Shaping a nanobody against a Roseburia DUF3848 protein

Our target is a DUF3848 domain-containing protein from Roseburia: MTLNEKVHYEYERFYLDMMRTSKENIFAHSDEIEAKKMLKKAILNKIKNMNEDEVESLLVEDNLLESAYHFLKEARWDNEAESFHQIVSQWLAALLKTDEV

Our starting binder is a nanobody of 122 residues: QVQLQESGGGSVQAGGSLTLSCAASGYTFDISIMGWFRQAPGKENEGVAAISIRVGVTTYADSVKGRFTISRDNAKDTVYLRMNSLKPEDTAIYYCASILEDNRRFDEWDYWGQGTQVTVSS

The predicted pose of the binder on its target:
């Protein structure tokens, strides 16, 4: 499974599980559905430029999309403060723990 | 436009098996997800199983896990629900539904079939 396939798989599983529930439950989780859709797009864009070591590090993670979503929720930001691109960059930096500037 | 047609419903004794089919027609290449819902008398509509057309990911309600299997035949634009070890509580009208590809505002399934009755007697 490629890293691209892993990220697609994680979103598809989440989305299928959610859309199979009641309309009331789907409505209650609409913000999460939209956030994860946008996180998926941002992560897929970042993957395009990753080196082999970064890819291997992410492939061993249990659920990248959930990890990114949790990071988003903990960062205490709003839609006007930061883009999903910026959030994913910060999440990857924290997750990989190896960035030296 | 997409039309969904269910078939394969009927009556069976507890412990028996049935296979439902849902054939999609029209502009089917936009379909991203297909799935099955059911509604029993006096109960709310319940999602039973779903499958993504692109990657083949499947999900099931806990009440049917291990007994039901959803599968697809993309060449025929058809999904199947193989139902084994049927119980009286599986009695319901079963509906096929579909969600179209990407970027659509969500929260709703886009197209629905008319339903097929499944009756499981003791």
């Amino acid at each position: 499974m490629t890293l691209n396939e892993k990220v697609h798989y994680e979103y598809e599983r989440f989305y299928l599980d959610m859309m199979r529930t009641s309309k009331e439950n789907i409505f209650a989780h609409s913000d999460e559905i939209e956030a994860k859709k946008m996180l998926k797009k941002a992560i897929l864009n970042k993957i395009k430029n990753m080196n082999e070591d970064e890819v291997e590090s992410l492939l061993v993670e249990d659920n990248l999309l959930e990890s990114a979503y949790h990071f988003l929720k903990e960062a205490r930001w709003d839609n006007e403060a930061e883009s999903f691109h910026q959030i994913v960059s910060q999440w990857l930096a924290a997750l990989l723990k190896t960035d030296e500037v | 436009q997409v039309q969904l047609q269910e078939s394969g419903g009927g009556s069976v004794q507890a412990g028996g098996s049935l296979t439902l089919s849902c054939a999609a027609s029209g502009y089917t290449f936009d379909i991203s997800i297909m799935g099955w819902f059911r509604q029993a008398p006096g109960k709310e509509n319940e999602g039973v199983a779903a499958i993504s057309i692109r990657v083949g990911v499947t999900t099931y309600a806990d009440s049917v896990k291990g007994r039901f299997t959803i599968s697809r035949d993309n060449a025929k634009d058809t999904v199947y629900l193989r139902m084994n070890s049927l119980k009286p509580e599986d009695t319901a009208i079963y509906y096929c539904a579909s969600i179209l590809e990407d970027n659509r505002r969500f929260d709703e399934w886009d197209y629905w079939g008319q339903g097929t009755q499944v009756t499981v007697s003791s």

The site is helical. The binder's CDR2 loop lies along target Tyr9, Glu12, Arg13, Leu16 and Arg20, while CDR3 reaches target Met19, Ser30, Ile33 and Glu34. Numbering runs sequentially along each chain, without an antibody scheme. Every structure and binding outcome here is a computed prediction, not a measurement.

Is the p.Asn103Glu mutant predicted to outperform the starting design at binding? No, they perform alike. Neither asparagine nor glutamate at this CDR3 position keeps a lasting contact with the target, which probably explains why the added charge matters so little. Asn103 stays.

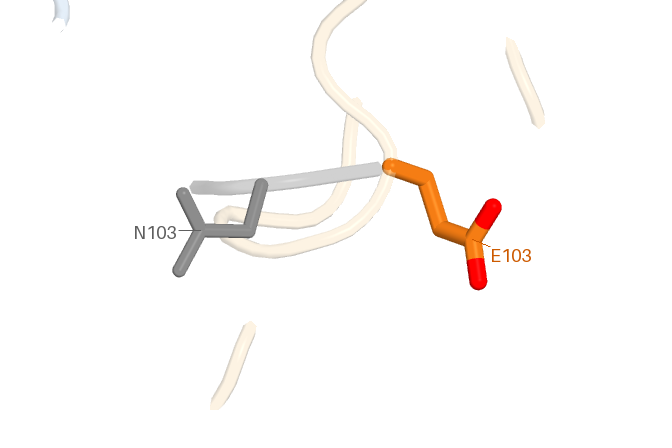
The p.Asn103Glu change, with the old side chain gray and the new one orange; target residues, blue in close-ups, are too distant to appear here. Throughout, dashed lines are the polar contacts of just the one model drawn; the discussion ignores those that don't recur across predictions.

Does p.Arg54Tyr leave the predicted affinity where it was? No, it increases. In CDR2, arginine only grazes target His8, whereas tyrosine rests against it, and the binder's neighboring Val55 now reaches that histidine too. A flat ring plausibly suits the histidine better than a flexible, charged chain. We carry Tyr54 forward.

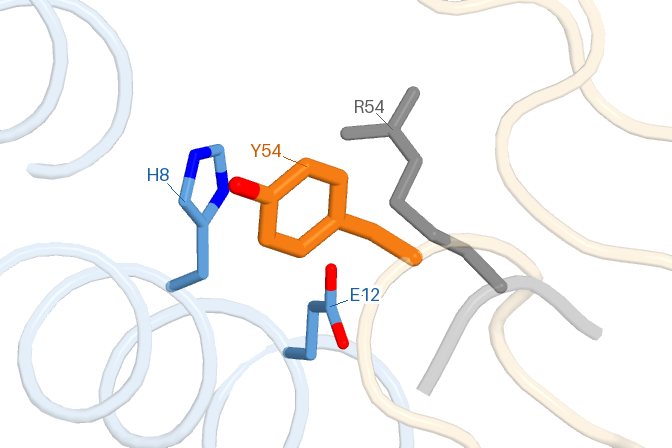
The p.Arg54Tyr change beside target His8 and Glu12.

If we introduce p.Tyr54Thr, should we expect the binder to improve? No, expect a decline. Threonine still touches target His8 and even adds a hydrogen bond to target Glu12, so the contacts alone do not explain the loss. We keep tyrosine.

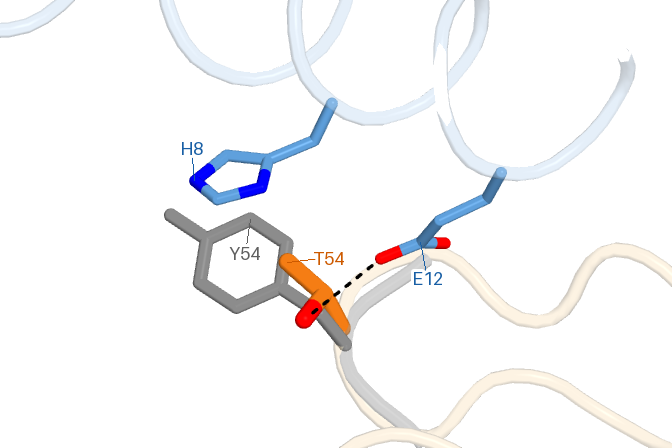
The p.Tyr54Thr change beside target His8 and Glu12.

Suppose we can afford only mutants that improve predicted binding. Does p.Asp107Gly qualify? It does; modeled binding goes up. This CDR3 aspartate merely brushes target Lys23 and Ile26, while glycine makes a backbone hydrogen bond to target Tyr15. Next door, binder Phe106 leaves target Ser30 and Glu34 for the greasier Tyr15, Met18 and Met19. Removing the carboxylate may let the loop settle against that hydrophobic patch. Gly107 joins Tyr54 in the best design so far.

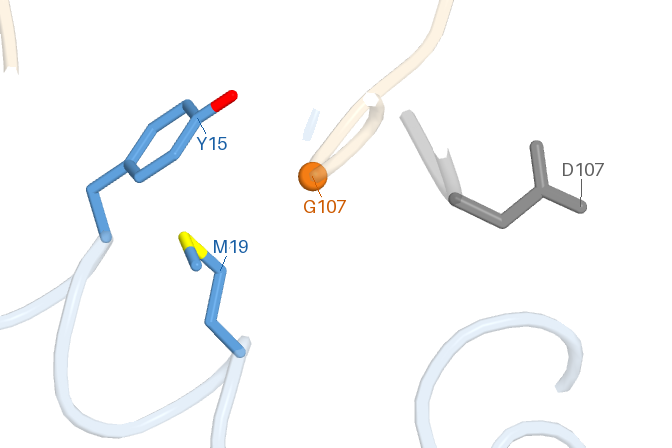
The p.Asp107Gly change with target Tyr15 and Met19.

Can a mutant combining p.Ser52Asp, p.Asp102Phe and p.Asn103Tyr out-bind the best design so far? No, it is predicted to fall far short. Beforehand, binder Ser52 hydrogen-bonds to target Glu12, binder Asp102 forms a salt bridge with target Lys41, and binder Asn103 skims target Tyr15 and Lys37. The mutant cannot be placed reliably. An aspartate beside target Glu12 could be repelled, but we cannot assign blame among three changes, and we keep none.

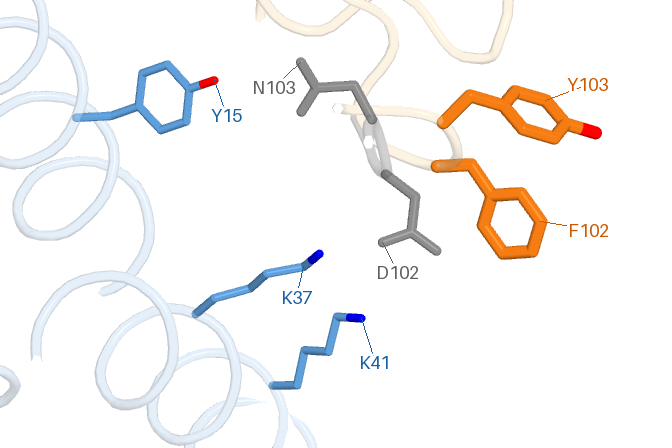
The p.Asn103Tyr and p.Asp102Phe changes, overlaid on the earlier pose, with target Tyr15, Lys37 and Lys41.

True or false: p.Val57Thr would improve on the best design so far. False, its predicted binding is far weaker. In CDR2, valine nestles among target Tyr9, Glu12, Arg13 and Leu16, and threonine retains only the last two. The side chains are nearly the same size, so the likely problem is a hydroxyl where a methyl group used to fit against the helix.

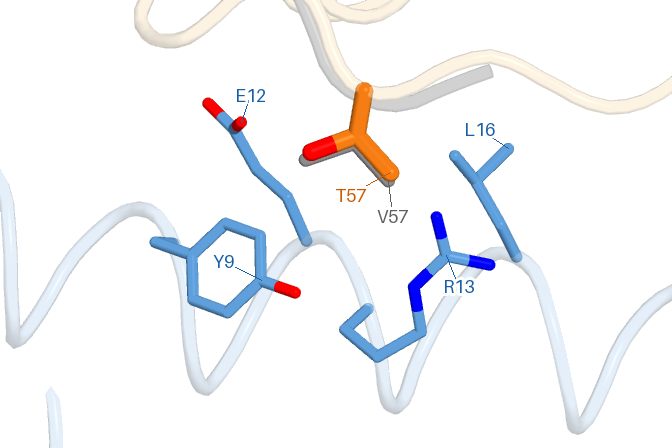
The p.Val57Thr change among target Tyr9, Glu12, Arg13 and Leu16.

Does the p.Gly107Phe mutant outperform the best design so far? No, they are predicted to bind alike. Phenylalanine preserves the backbone hydrogen bond and spreads over target Tyr15, Met18, Met19, Ile26 and Ile33. However, binder Ile99 loses target Met19, binder Phe106 loses target Met18, and binder Tyr60 loses its bond to target Arg20. Gains and losses may cancel, and glycine stays.

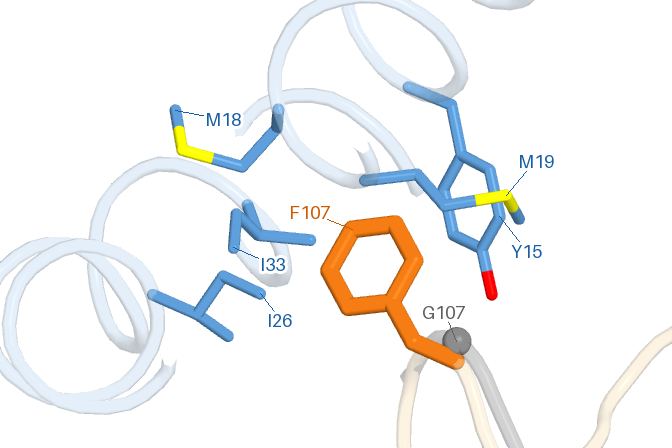
The p.Gly107Phe change with target Tyr15, Met18, Met19, Ile26 and Ile33.

Does p.Ile99Asp leave affinity intact? No, predicted affinity drops steeply. This CDR3 isoleucine leans on target Met19. Aspartate instead hydrogen-bonds to target Tyr15, and binder Phe106 comes away from target Tyr15, Met18 and Met19. The new bond probably cannot repay the cost of bringing a charge into a hydrophobic cluster.

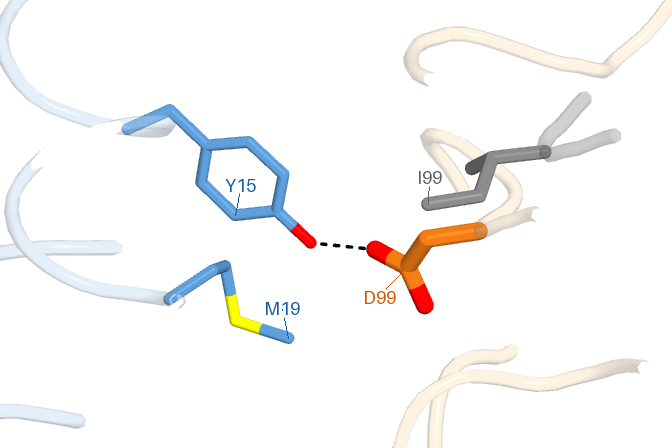
The p.Ile99Asp change with target Tyr15 and Met19.

Should we expect an improvement from p.Ser52Arg? No, expect a large decline. The small CDR2 serine sits against target Glu12 and hydrogen-bonds to it, whereas the arginine mutant finds no convincing placement. Opposite charges look attractive on paper, but there may simply be no room for so long a side chain.

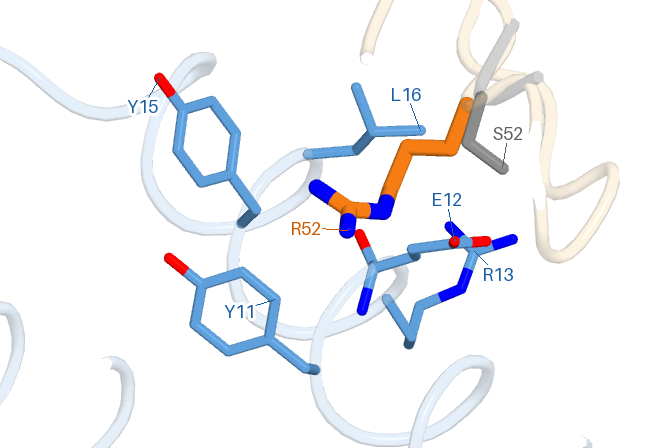
The p.Ser52Arg change, overlaid on the earlier pose, with target Tyr11, Glu12, Arg13, Tyr15 and Leu16.

If we pay only for better binding, does a mutant with p.Thr59Ile, p.Phe106Ile and p.Gly107Gln qualify? It doesn't; computed binding goes down. In CDR2, Ile59 meets target Leu16 and Arg20 just as threonine does. In CDR3, Ile106 keeps target Ile33 but gives up Tyr15, Met18, Met19 and Ile26, while Gln107 trades the bond to target Tyr15 for contact with Lys23 and Ile26. Poorer coverage of the hydrophobic patch is a plausible cause, though no change is tested alone.

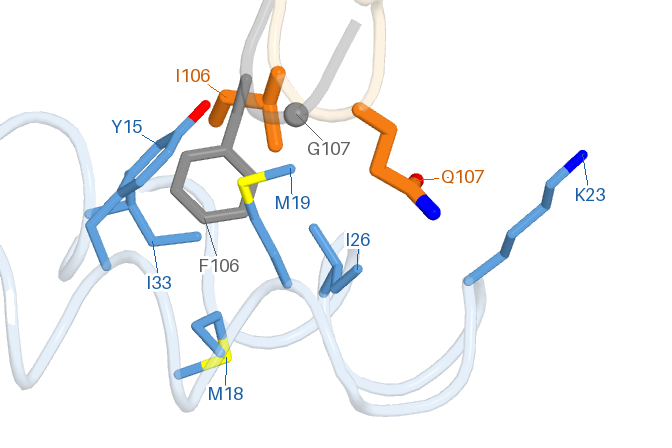
The p.Phe106Ile and p.Gly107Gln changes with target Tyr15, Met18, Met19, Lys23, Ile26 and Ile33.

Can p.Tyr54Ser, p.Val55Ala and p.Glu101Met together beat the best design so far? No, predicted binding falls far short. The changes shrink binder Tyr54, which meets target His8, and binder Val55, which meets target His8, Tyr9 and Glu12. They also remove the CDR3 charge that pairs with target Lys40. No trustworthy bound arrangement emerges, and we cannot say which loss matters most.

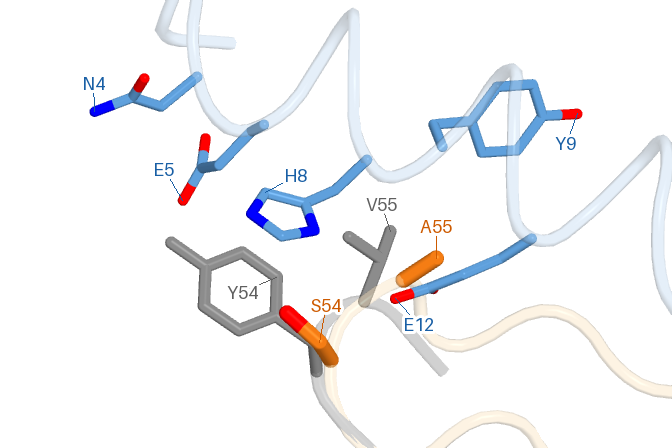
The p.Val55Ala and p.Tyr54Ser changes, overlaid on the earlier pose, near target His8, Tyr9 and Glu12.

True or false: combining p.Thr58Gly, p.Asp102Glu and p.Phe106Met would strengthen binding. False, the mutant is predicted to underperform. Binder Gly58 keeps the backbone bond to target Arg13, which needs no side chain. But binder Glu102 loses the salt bridge to target Lys41, and binder Met106 only skims target Lys23 and Ile26, where phenylalanine covers the hydrophobic patch. The binder shifts, and new salt bridges elsewhere apparently fail to compensate.

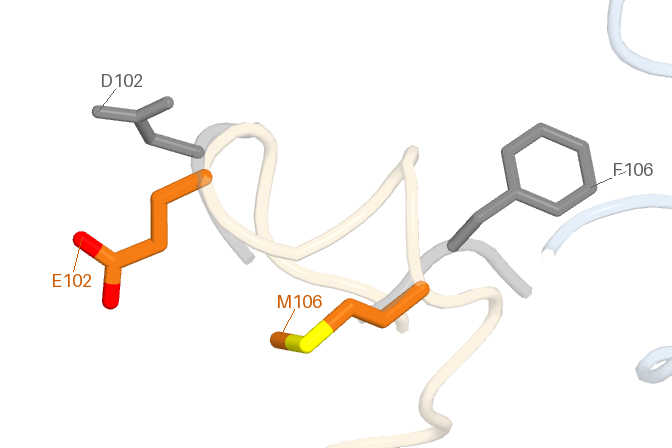
The p.Phe106Met and p.Asp102Glu changes, with no target residue near enough to draw.

With Gly107 now in place, does p.Tyr54Thr outperform the best design so far? No, their predicted binding is about the same. Threonine again touches target His8 and hydrogen-bonds to Glu12, while binder Asp102 loses its salt bridge. The same change cost us earlier, so its effect seems to depend on the rest of the binder. Tyr54 stays.

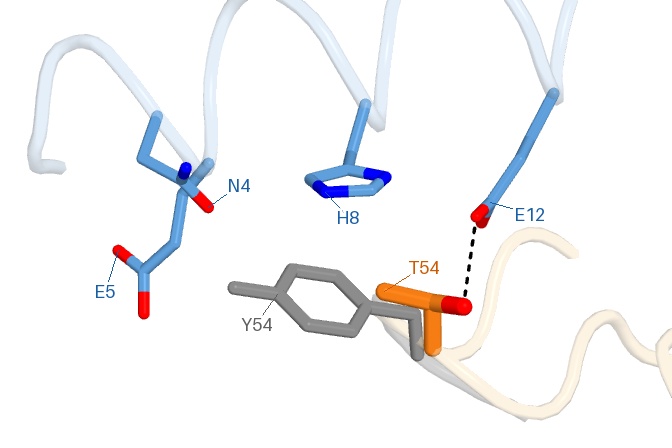
The p.Tyr54Thr change with target Asn4, Glu5, His8 and Glu12.

Does p.Val55Leu leave affinity intact? No, modeled affinity drops sharply. In CDR2, valine fits against target His8, Tyr9 and Glu12, with a backbone hydrogen bond to that glutamate. With leucine, the binder's position becomes uncertain. Both residues are hydrophobic, which suggests that valine's compact, branched shape is what counts.

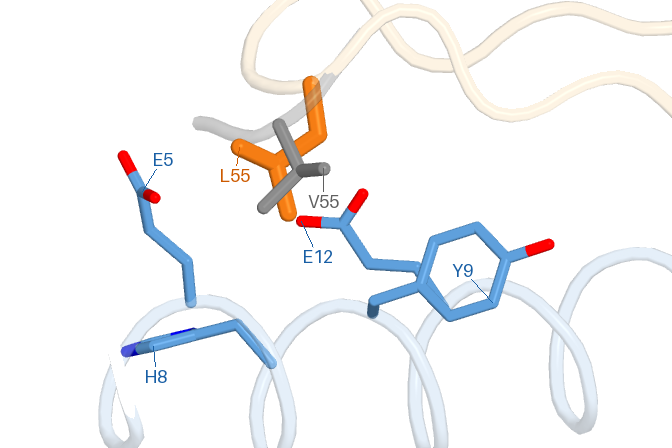
The p.Val55Leu change with target Glu5, His8, Tyr9 and Glu12.

If we try p.Val55Phe, should we expect the binder to improve? No, expect a decline. The ring reaches target His8 and Glu12 but loses Tyr9 and the backbone bond. Binder Tyr54 also parts from target His8, and the salt bridges to target Lys40 and Lys41 disappear. Extra bulk here appears to disturb the surrounding fit.

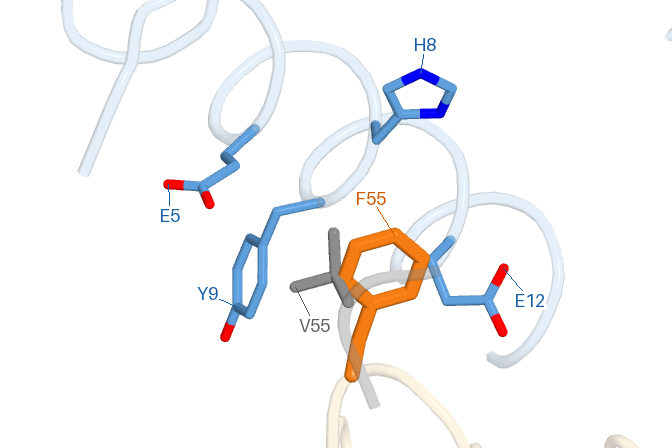
The p.Val55Phe change with target Glu5, His8, Tyr9 and Glu12.

On a budget reserved for gains, do p.Val55Met, p.Phe106Ile and p.Trp109Val together qualify? They don't; predicted binding goes down a long way. Binder Met55 exchanges target His8 for Glu5, and binder Ile106 lies by target Ser30, Ile33 and Glu34, away from the methionines. In CDR3, Val109 loses tryptophan's contact with target Met19. The whole binder shifts, so the cost cannot be traced to one change.

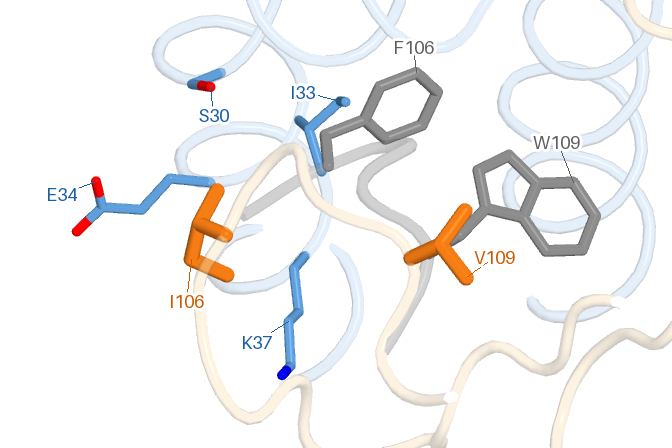
The p.Phe106Ile and p.Trp109Val changes with target Ser30, Ile33, Glu34 and Lys37.

Can the p.Tyr54Trp mutant out-bind the best design so far? No, it is predicted to fall short by a wide margin. Tryptophan still lies against target His8, although the binder's framework Tyr60 loses its backbone bond to target Arg20. That hardly explains so large a drop, but an aromatic ring alone is evidently not enough.

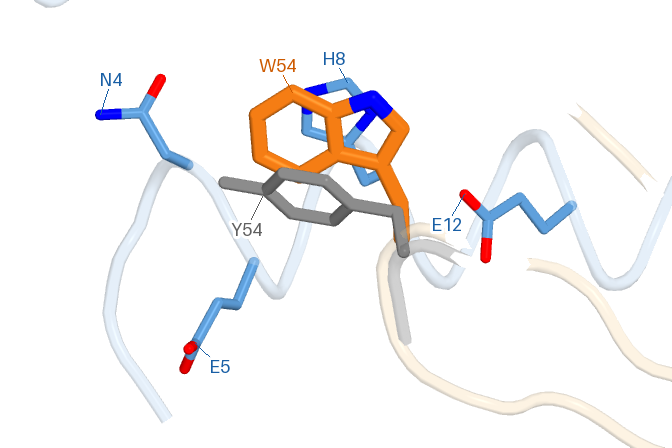
The p.Tyr54Trp change with target Asn4, Glu5, His8 and Glu12.

True or false: a mutant with p.Asp102Phe, p.Arg104Leu and p.Arg105Pro would outperform the best design so far. True, it is predicted to bind better. In CDR3, Phe102 gives up aspartate's salt bridge to target Lys41 and settles among target Tyr11, Glu12, Tyr15 and Lys37. Neither arginine holds a lasting contact, whereas Leu104 meets target Ser30, Ile33 and Glu34, and Pro105 meets target Met19. Binder Phe106 moves to target Phe27. The loop seems to gain a broader nonpolar face, though the credit belongs to the set, and we keep all three.

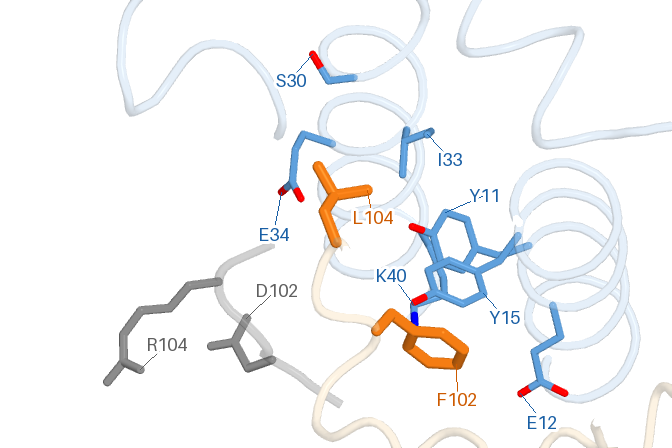
The p.Asp102Phe and p.Arg104Leu changes with target Tyr11, Glu12, Tyr15, Ser30, Ile33 and Glu34.

The best design overall carries p.Arg54Tyr, p.Asp102Phe, p.Arg104Leu, p.Arg105Pro and p.Asp107Gly. It is predicted to bind far better than the start, with moderate confidence in its modeled interface.

Here is its sequence: QVQLQESGGGSVQAGGSLTLSCAASGYTFDISIMGWFRQAPGKENEGVAAISIYVGVTTYADSVKGRFTISRDNAKDTVYLRMNSLKPEDTAIYYCASILEFNLPFGEWDYWGQGTQVTVSS

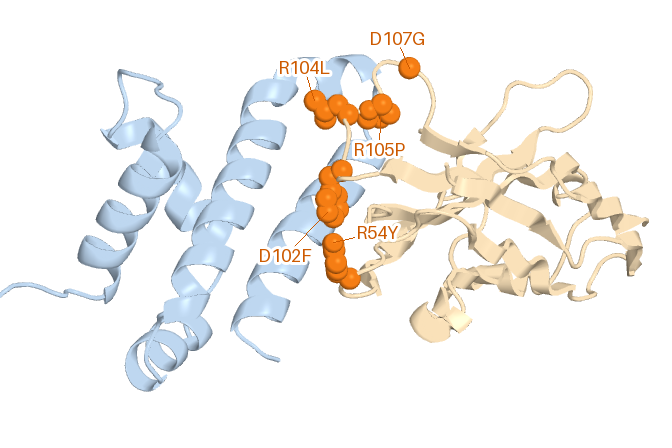
The whole complex, with the target pale blue, the binder pale orange and the side chains that differ from the start as orange spheres.

So what does this target want? In CDR2, the predictions favor a close fit: a small serine at 52 beside target Glu12, and compact valines at 55 and 57 along the helix from target His8 to Leu16. Tyrosine suits position 54, although threonine matches it in one setting. Binder Thr58, Thr59, Tyr60 and Asp62 add polar links to target Arg13 and Arg20.

In CDR3, the predictions favor nonpolar side chains over target Tyr15, Met19, Phe27 and Ile33, supplied jointly by binder Ile99, Phe102, Leu104, Pro105 and Phe106. At 107 they prefer glycine to aspartate, with phenylalanine doing about as well as glycine where tested. They argue against arginine at 52, tryptophan at 54, larger residues at 55, a hydroxyl at 57 and a negative charge at 99.